Biochemist: The target is a thioredoxin-coupled arsenate reductase from Epsilonproteobacteria, possibly just one domain: MKRVLILCTGNSCRSIIAEGLVNKYLKPQGIEALSAGSNPSGRINPNAKKVLQEEEAWDERYHSKSIEEVMEQGPYELVVTVCDNAKESCPVFPGETKTIHEGFEDPDGKPYEAFVTTKEEIKRRLLPRIEKELQGA

The starting design is a 67-residue minibinder: QEEEEYEDEEDELERFIRRLMRNMADDFRKIFRFNPGASPEVIRRQMRFIIRYYFRQFRRFMRRRRQ

Backbone model:
Amino acid sequence: MKRVLILCTGNSCRSIIAEGLVNKYLKPQGIEALSAGSNPSGRINPNAKKVLQEEEAWDERYHSKSIEEVMEQGPYELVVTVCDNAKESCPVFPGETKTIHEGFEDPDGKPYEAFVTTKEEIKRRLLPRIEKELQGA
Amino acid sequence: QEEEEYEDEEDELERFIRRLMRNMADDFRKIFRFNPGASPEVIRRQMRFIIRYYFRQFRRFMRRRRQ
């Protein structure tokens, strides 16, 4: 099982959605994910939970957590940052693990439809990229 | 006789420090790559986090050597 770490700032929207989608769609290929934030909010946005529930990708174990909390749960084969670095600070995960960046607009504070859009963009853009980066590894 | 380089505890420490410094420099470069135009305050905060991480790695290394 290859483990991916997905990072954003709050770990309440984008990285939680990405964690759920990776675990739903890529786990049959031996890929699983954890997520974390550089400044975790401490809760998951209800709309992020709802969009994952509708995708049948929600797990009651998902929660908002710090990078420090996941640092010892490696090894990670890939680190992915999903923040929009034109508008916000993107955390760096220290160490030798390969890191890529695929930014998404923050849906926090927006209607539910923005979370659906974020989920679709993650499915379209991020999941294939994760597969590619871990191919042959 | 063959010129086999024997590595002792001091050579091991030097290799660890060299690798640690290289990795830390790489992580600092990632801050700028991932955060173009970030404020000095953001940069300092991220650098402190990275320094703290590597200091913990150094302390773990030194503890294992003493045991």

Where does it sit?

Structural biologist: Its two helices lie against a helical patch of the target, around I67, E68 and M71, and loops carrying S38, N39 and the stretch from N85 to G95. Every structure and change in binding I describe is computed, not measured.

Biochemist: The first trial is Y53->T. This helix 2 tyrosine rests on target M71 and P94. Beneficial, detrimental or neutral?

Structural biologist: Detrimental, by prediction. No reliable pose emerges, so I can't give new contacts. Threonine is probably too short to cover that nonpolar surface. The starting design remains the parent, meaning the best so far, on which we build.

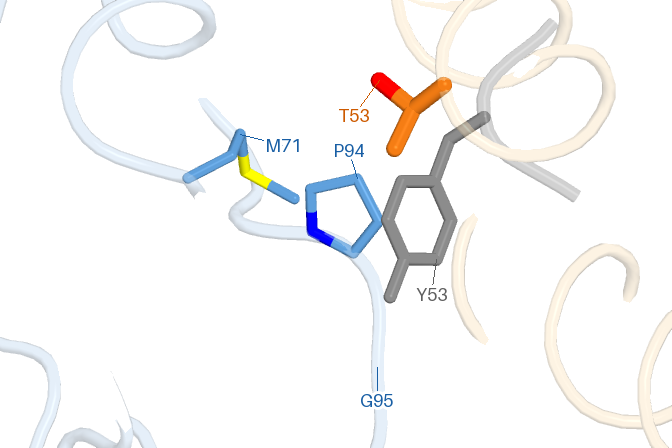
Y53->T, with the old side chain gray, the new one orange, and target M71, P94 and G95 blue. Dashes in these pictures mark polar contacts in a single prediction; the description keeps to bonds found in a majority of the models.

Biochemist: Binder I31 touches target V92, and binder R56 grazes target M71. How would binding shift with I31->Y + R56->M?

Structural biologist: It is predicted to strengthen, and this becomes the parent. Y31 stays on V92, while M56 settles against target M71 and E72. A broader ring and a flexible nonpolar chain may both improve packing, but I can't divide the credit.

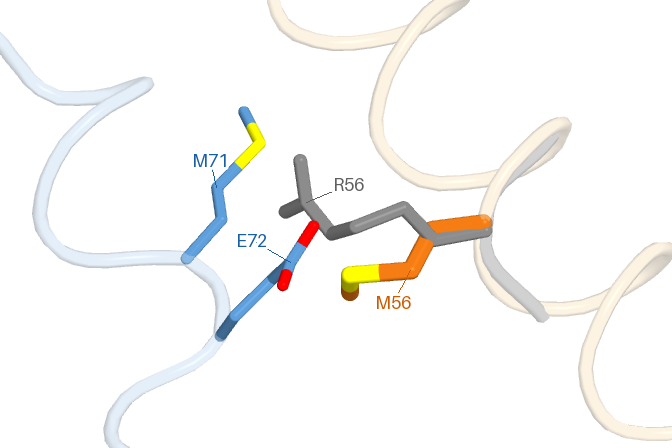
R56->M near target M71 and E72, with the old binder laid onto the new pose.

Biochemist: Binder D27 touches target P94 and hydrogen-bonds to the G95 backbone; binder R45 and R52 meet target N39 and E68, respectively. Does D27->A + R45->P + R52->M outperform the parent?

Structural biologist: No, it underperforms in the prediction. A27 keeps P94 but loses the hydrogen bond, P45 only brushes target S38, and M52 stays on E68. The lost bond could matter, as could putting proline in a helix.

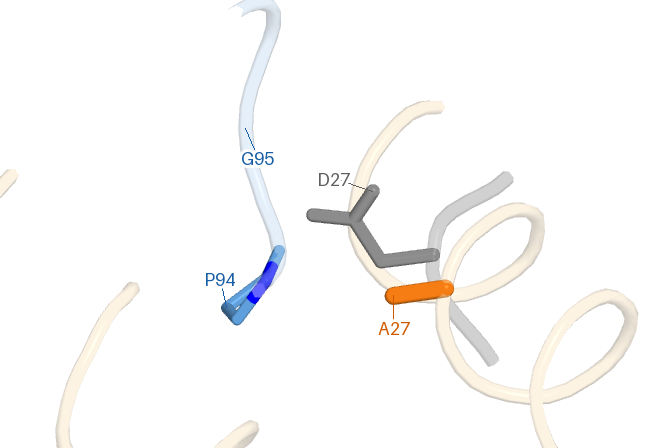
D27->A beside target P94 and G95.

Biochemist: Binder F34 lies against target N85, C90 and H101, with a backbone hydrogen bond to N85. Would F34->I leave binding unaffected?

Structural biologist: No, predicted binding rises, and the replacement is kept. I34 only skims target N85, C90 and V92, so its own contacts don't explain the gain. The smaller residue may let its neighbours settle: binder K30 now reaches V92, and binder R52 forms a salt bridge with target E68.

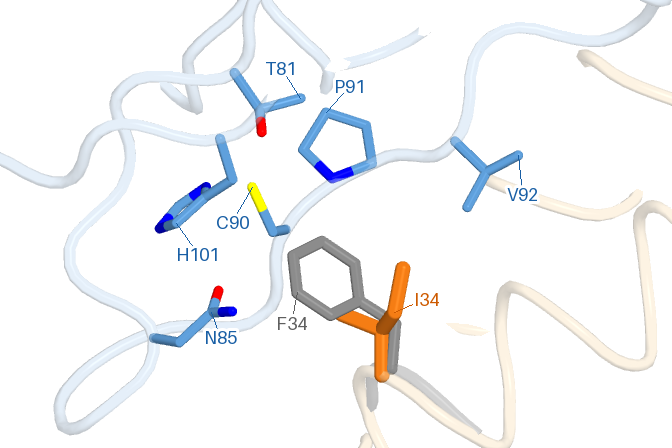
F34->I among target N85, C90, V92 and H101.

Biochemist: Binder loop residue N35 touches target S89 and C90 and hydrogen-bonds to the C90 backbone. I only have budget for improvements. Does N35->Y qualify?

Structural biologist: It doesn't; modelled binding goes down. Y35 keeps those contacts and adds a hydrogen bond to target N85. Elsewhere, binder R59 gains a salt bridge to target E72, but binder K30 leaves target V92 and binder R52 loses its bridge. Fitting the ring may shift the binder unfavorably.

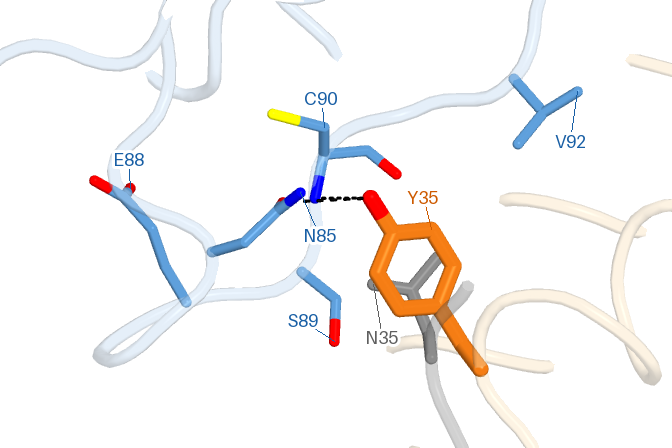
N35->Y beside target N85, S89 and C90.

Biochemist: Binder V42 hardly reaches target S89. Which label fits V42->Y: beneficial, detrimental or neutral?

Structural biologist: Neutral, as computed, so the parent stays. Y42 lies against target T9, N39 and S89, and binder R45 gains a hydrogen bond to N39. The extra contacts bring no evident benefit.

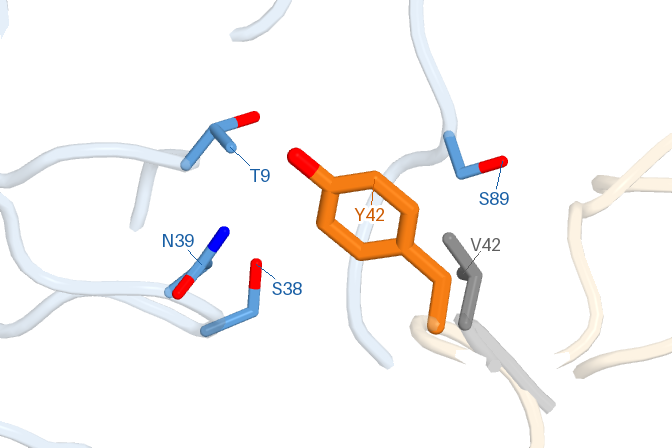
V42->Y with target T9, S38, N39 and S89.

Biochemist: Binder Y31 sits on target V92, and binder Y53 covers target M71, P94 and G95. What would Y31->L + Y53->Q do to binding?

Structural biologist: It is expected to weaken greatly, and there is no trustworthy pose to inspect. Losing the ring at 53 is a plausible cause, given the threonine result, though leucine may contribute.

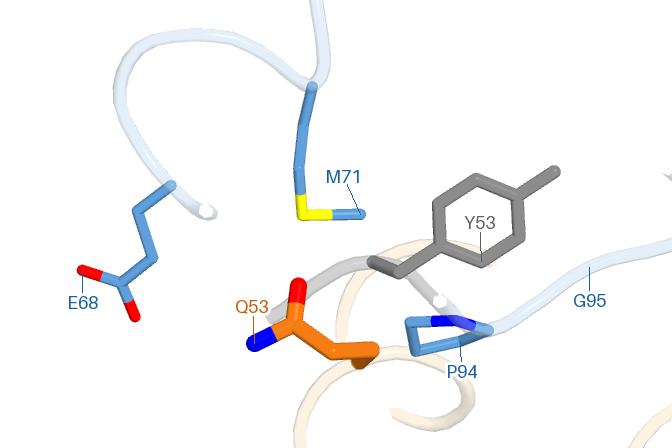
Y53->Q near target M71, P94 and G95.

Biochemist: Binder K30 touches target V92. Binder F49 meets target S38, I67 and E68, which also forms a salt bridge with binder R52. Does K30->F + F49->Y + R52->Y beat the parent?

Structural biologist: No, it is predicted to fall far short. F30 keeps V92, Y49 adds target M71 and a hydrogen bond to the S38 backbone, and Y52 trades E68 for M71. A hydroxyl at 49 or crowding between rings may be costly, but neither is isolated.

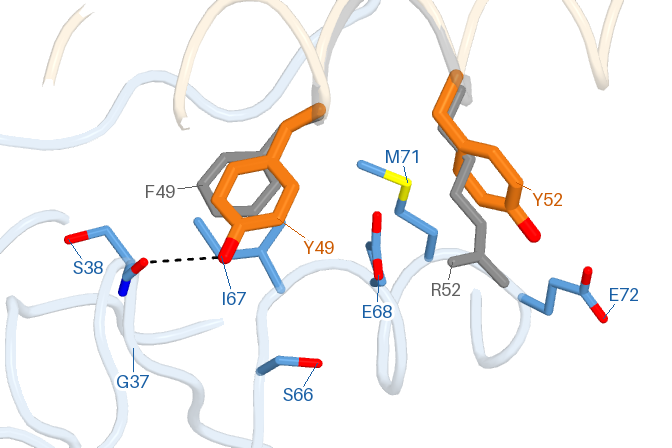
F49->Y + R52->Y near target S38, I67, E68 and M71.

Biochemist: Next is Y31->I + A38->S + F49->H. Binder Y31 and F49 have the contacts just described, and binder A38 grazes target S89. Is binding unaffected?

Structural biologist: No, computed binding drops sharply. I31 scarcely reaches target V92, although the binder's new S38 hydrogen-bonds to target S89, and its H49 to target E68. Polar groups must shed water to pair up, so these bonds may not repay the reduced nonpolar packing.

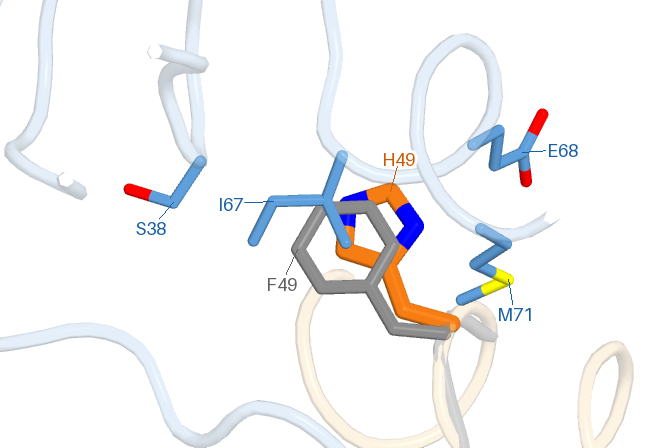
F49->H with target S38, I67, E68 and M71.

Biochemist: A38->I + Y53->N changes the alanine near target S89 and the tyrosine over target M71, P94 and G95. Does it earn a place in my budget?

Structural biologist: It doesn't; predicted binding falls steeply, with no dependable pose. Threonine, glutamine and now asparagine at 53 all accompany that uncertainty, suggesting the ring anchors the interface. The effect of I38 can't be separated.

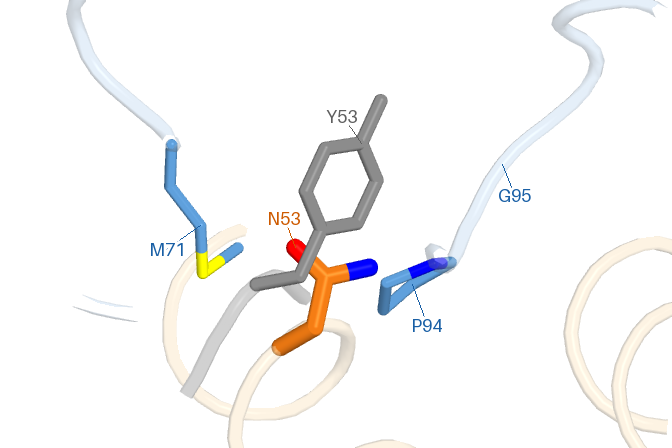
Y53->N beside target M71, P94 and G95.

Biochemist: Binder F49 contacts target S38, I67 and E68. Is F49->I beneficial, detrimental or neutral?

Structural biologist: Beneficial in the model, making it the new parent. I49 keeps S38 and I67, leaves E68, and reaches target M71 and P94. Binder R52 gains M71 while losing its salt bridge. A compact, branched hydrocarbon seems to fit this largely nonpolar patch better than the ring.

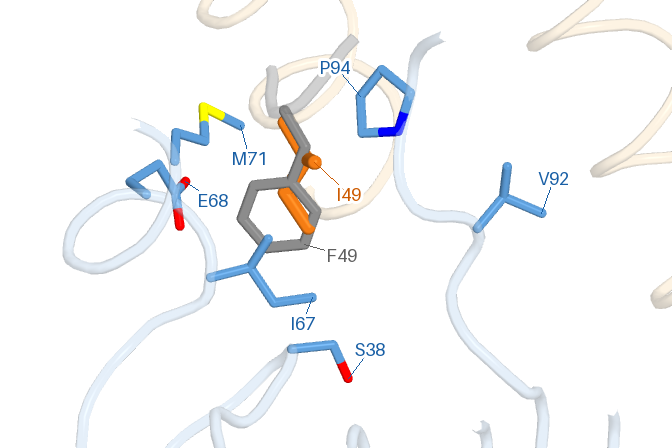
F49->I among target S38, I67, M71 and P94.

Biochemist: Binder E12, in helix 1, has no lasting target contact. How would binding respond to E12->R?

Structural biologist: It is predicted to stay about level, so the parent stands. Arginine finds no steady partner either, and is probably too far away for the charge reversal to matter.

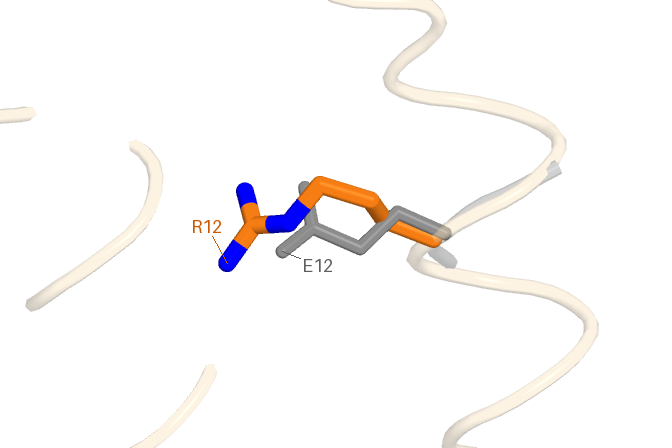
E12->R, with no target residue close enough to draw.

Biochemist: Binder Y31 rests on target V92, and binder R48 forms a salt bridge with target E68. Is it correct that Y31->L + R48->K outperforms the parent?

Structural biologist: No, it underperforms badly in the prediction. L31 still touches V92, but K48 has no stable contact, and binder I49 slips off target P94. Lysine keeps the charge yet may lack arginine's reach. Losing the tyrosine could matter too.

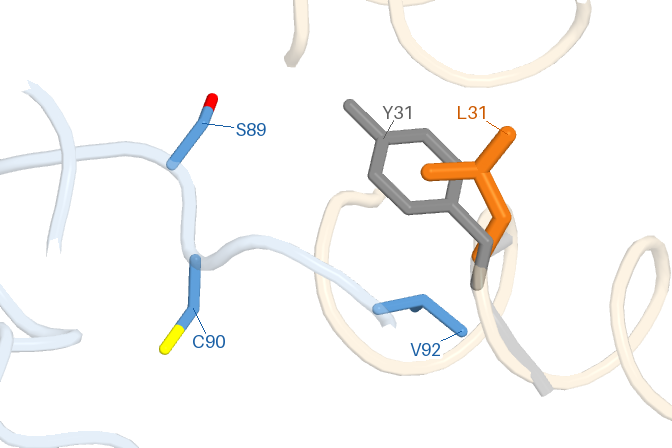
Y31->L near target S89, C90 and V92.

Biochemist: In the parent, R19 and R29 have no steady target partners, and V42 just brushes target S89. Would R19->K + R29->I + V42->E leave binding unchanged?

Structural biologist: No, modelled binding rises, and all three carry forward. E42 lies against S89 and hydrogen-bonds to it, while K19 and I29 make no lasting contact. A carboxylate suits a serine hydroxyl, which offers an explanation, but E42 is not tested alone.

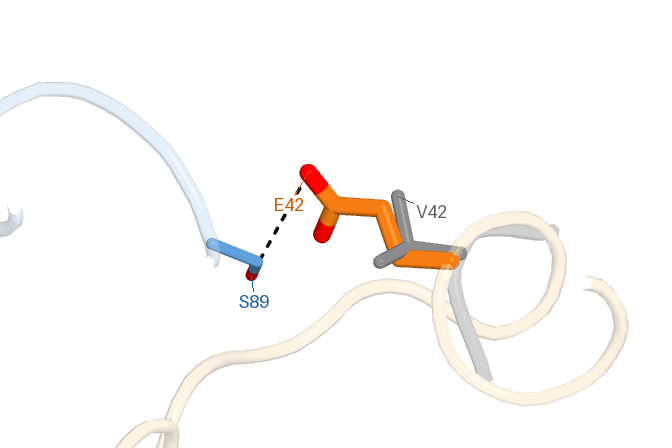
V42->E beside target S89.

Biochemist: Binder Y31 and Q46 both touch target V92, with Q46 hydrogen-bonding to its backbone, and binder R48 pairs with target E68. Does Y31->L + Q46->G + R48->L qualify as an improvement?

Structural biologist: It doesn't; expected binding goes far down. L31 keeps V92, but G46 and L48 lose hold of the target, and binder I49 leaves target M71 and P94. Removing both polar links probably loosens the packing, and glycine may also destabilize helix 2.

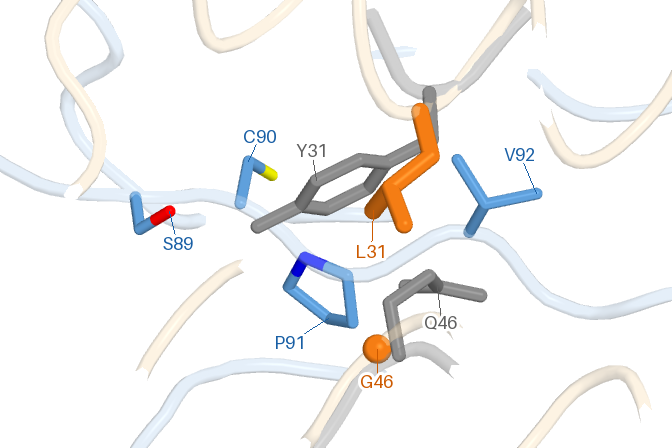
Y31->L + Q46->G with target S89, C90, P91 and V92.

Biochemist: Binder I49 nestles among target S38, I67, M71 and P94. How would you label I49->W?

Structural biologist: Detrimental, by prediction. W49 adds target P91 and a hydrogen bond to target E68, but both this position and binder Y54 lose P94. The bulky indole probably disturbs the fit, consistent with isoleucine also beating phenylalanine.

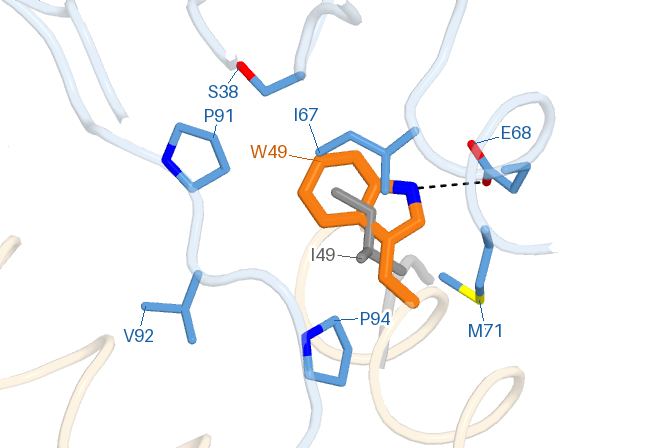
I49->W among target I67, E68, M71, P91 and P94.

Biochemist: Binder Q46 holds target V92 through packing and a backbone hydrogen bond. Binder Y54 touches target P94 and bonds to the G95 backbone. How would binding shift with Q46->H + Y54->F?

Structural biologist: It is predicted to weaken a great deal. H46 preserves both V92 interactions and adds target P91, whereas F54 has no persistent contact. That points toward the missing tyrosine hydroxyl, without clearing histidine.

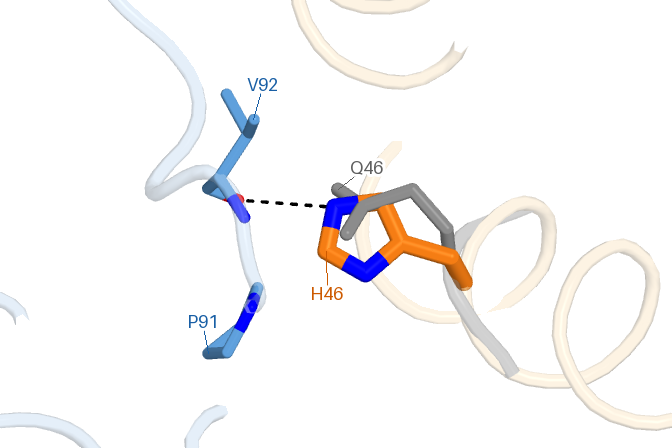
Q46->H beside target P91 and V92.

Biochemist: Binder R52 lies along target E68 and M71. Does R52->K outperform the parent?

Structural biologist: No, predicted performance is on par, and the parent is retained. K52 touches the same residues, so either long, positive side chain seems to serve.

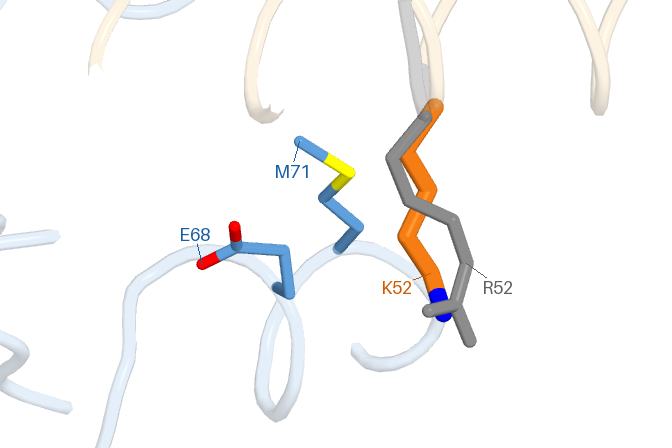
R52->K with target E68 and M71.

Biochemist: Which design comes out best overall?

Structural biologist: The one carrying R19->K + R29->I + I31->Y + F34->I + V42->E + F49->I + R56->M. It is predicted to bind far better than the start, with a confidently modelled interface: QEEEEYEDEEDELERFIRKLMRNMADDFIKYFRINPGASPEEIRRQMRIIIRYYFMQFRRFMRRRRQ

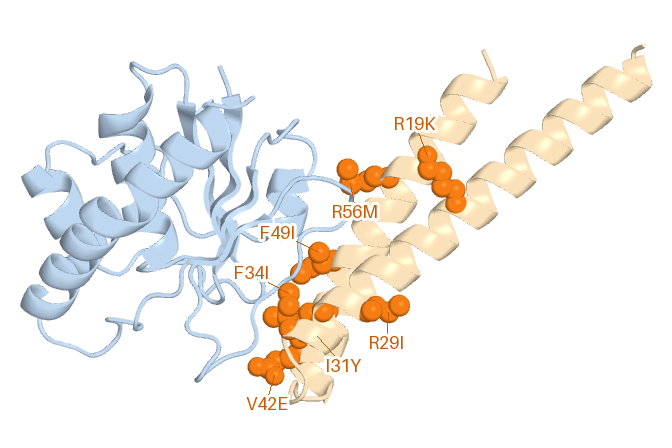
The whole final complex, with the target pale blue, the binder pale orange, and side chains that differ from the start as orange spheres.

Biochemist: So what does this target want from a binder?

Structural biologist: The predictions favor nonpolar cover over target I67, M71 and P94, supplied by a compact isoleucine at binder position 49 and a tyrosine at 53. They also prefer isoleucine to phenylalanine at 34. Binder Y31 on target V92 and binder M56 on target M71 look useful, though that evidence comes from combined replacements.

With the same caveat, they favor polar links around that patch: binder D27 and Y54 to the target G95 backbone, binder Q46 to the target V92 backbone, binder E42 to target S89, and binder R48 to target E68. On the binder, position 52 accepts arginine or lysine, and loop position 35 does better with asparagine than tyrosine.

The predictions argue against smaller polar residues at 53, large rings at 49, and stripping away those polar links. Extra contacts alone are a poor guide, since they can come at the expense of the existing fit.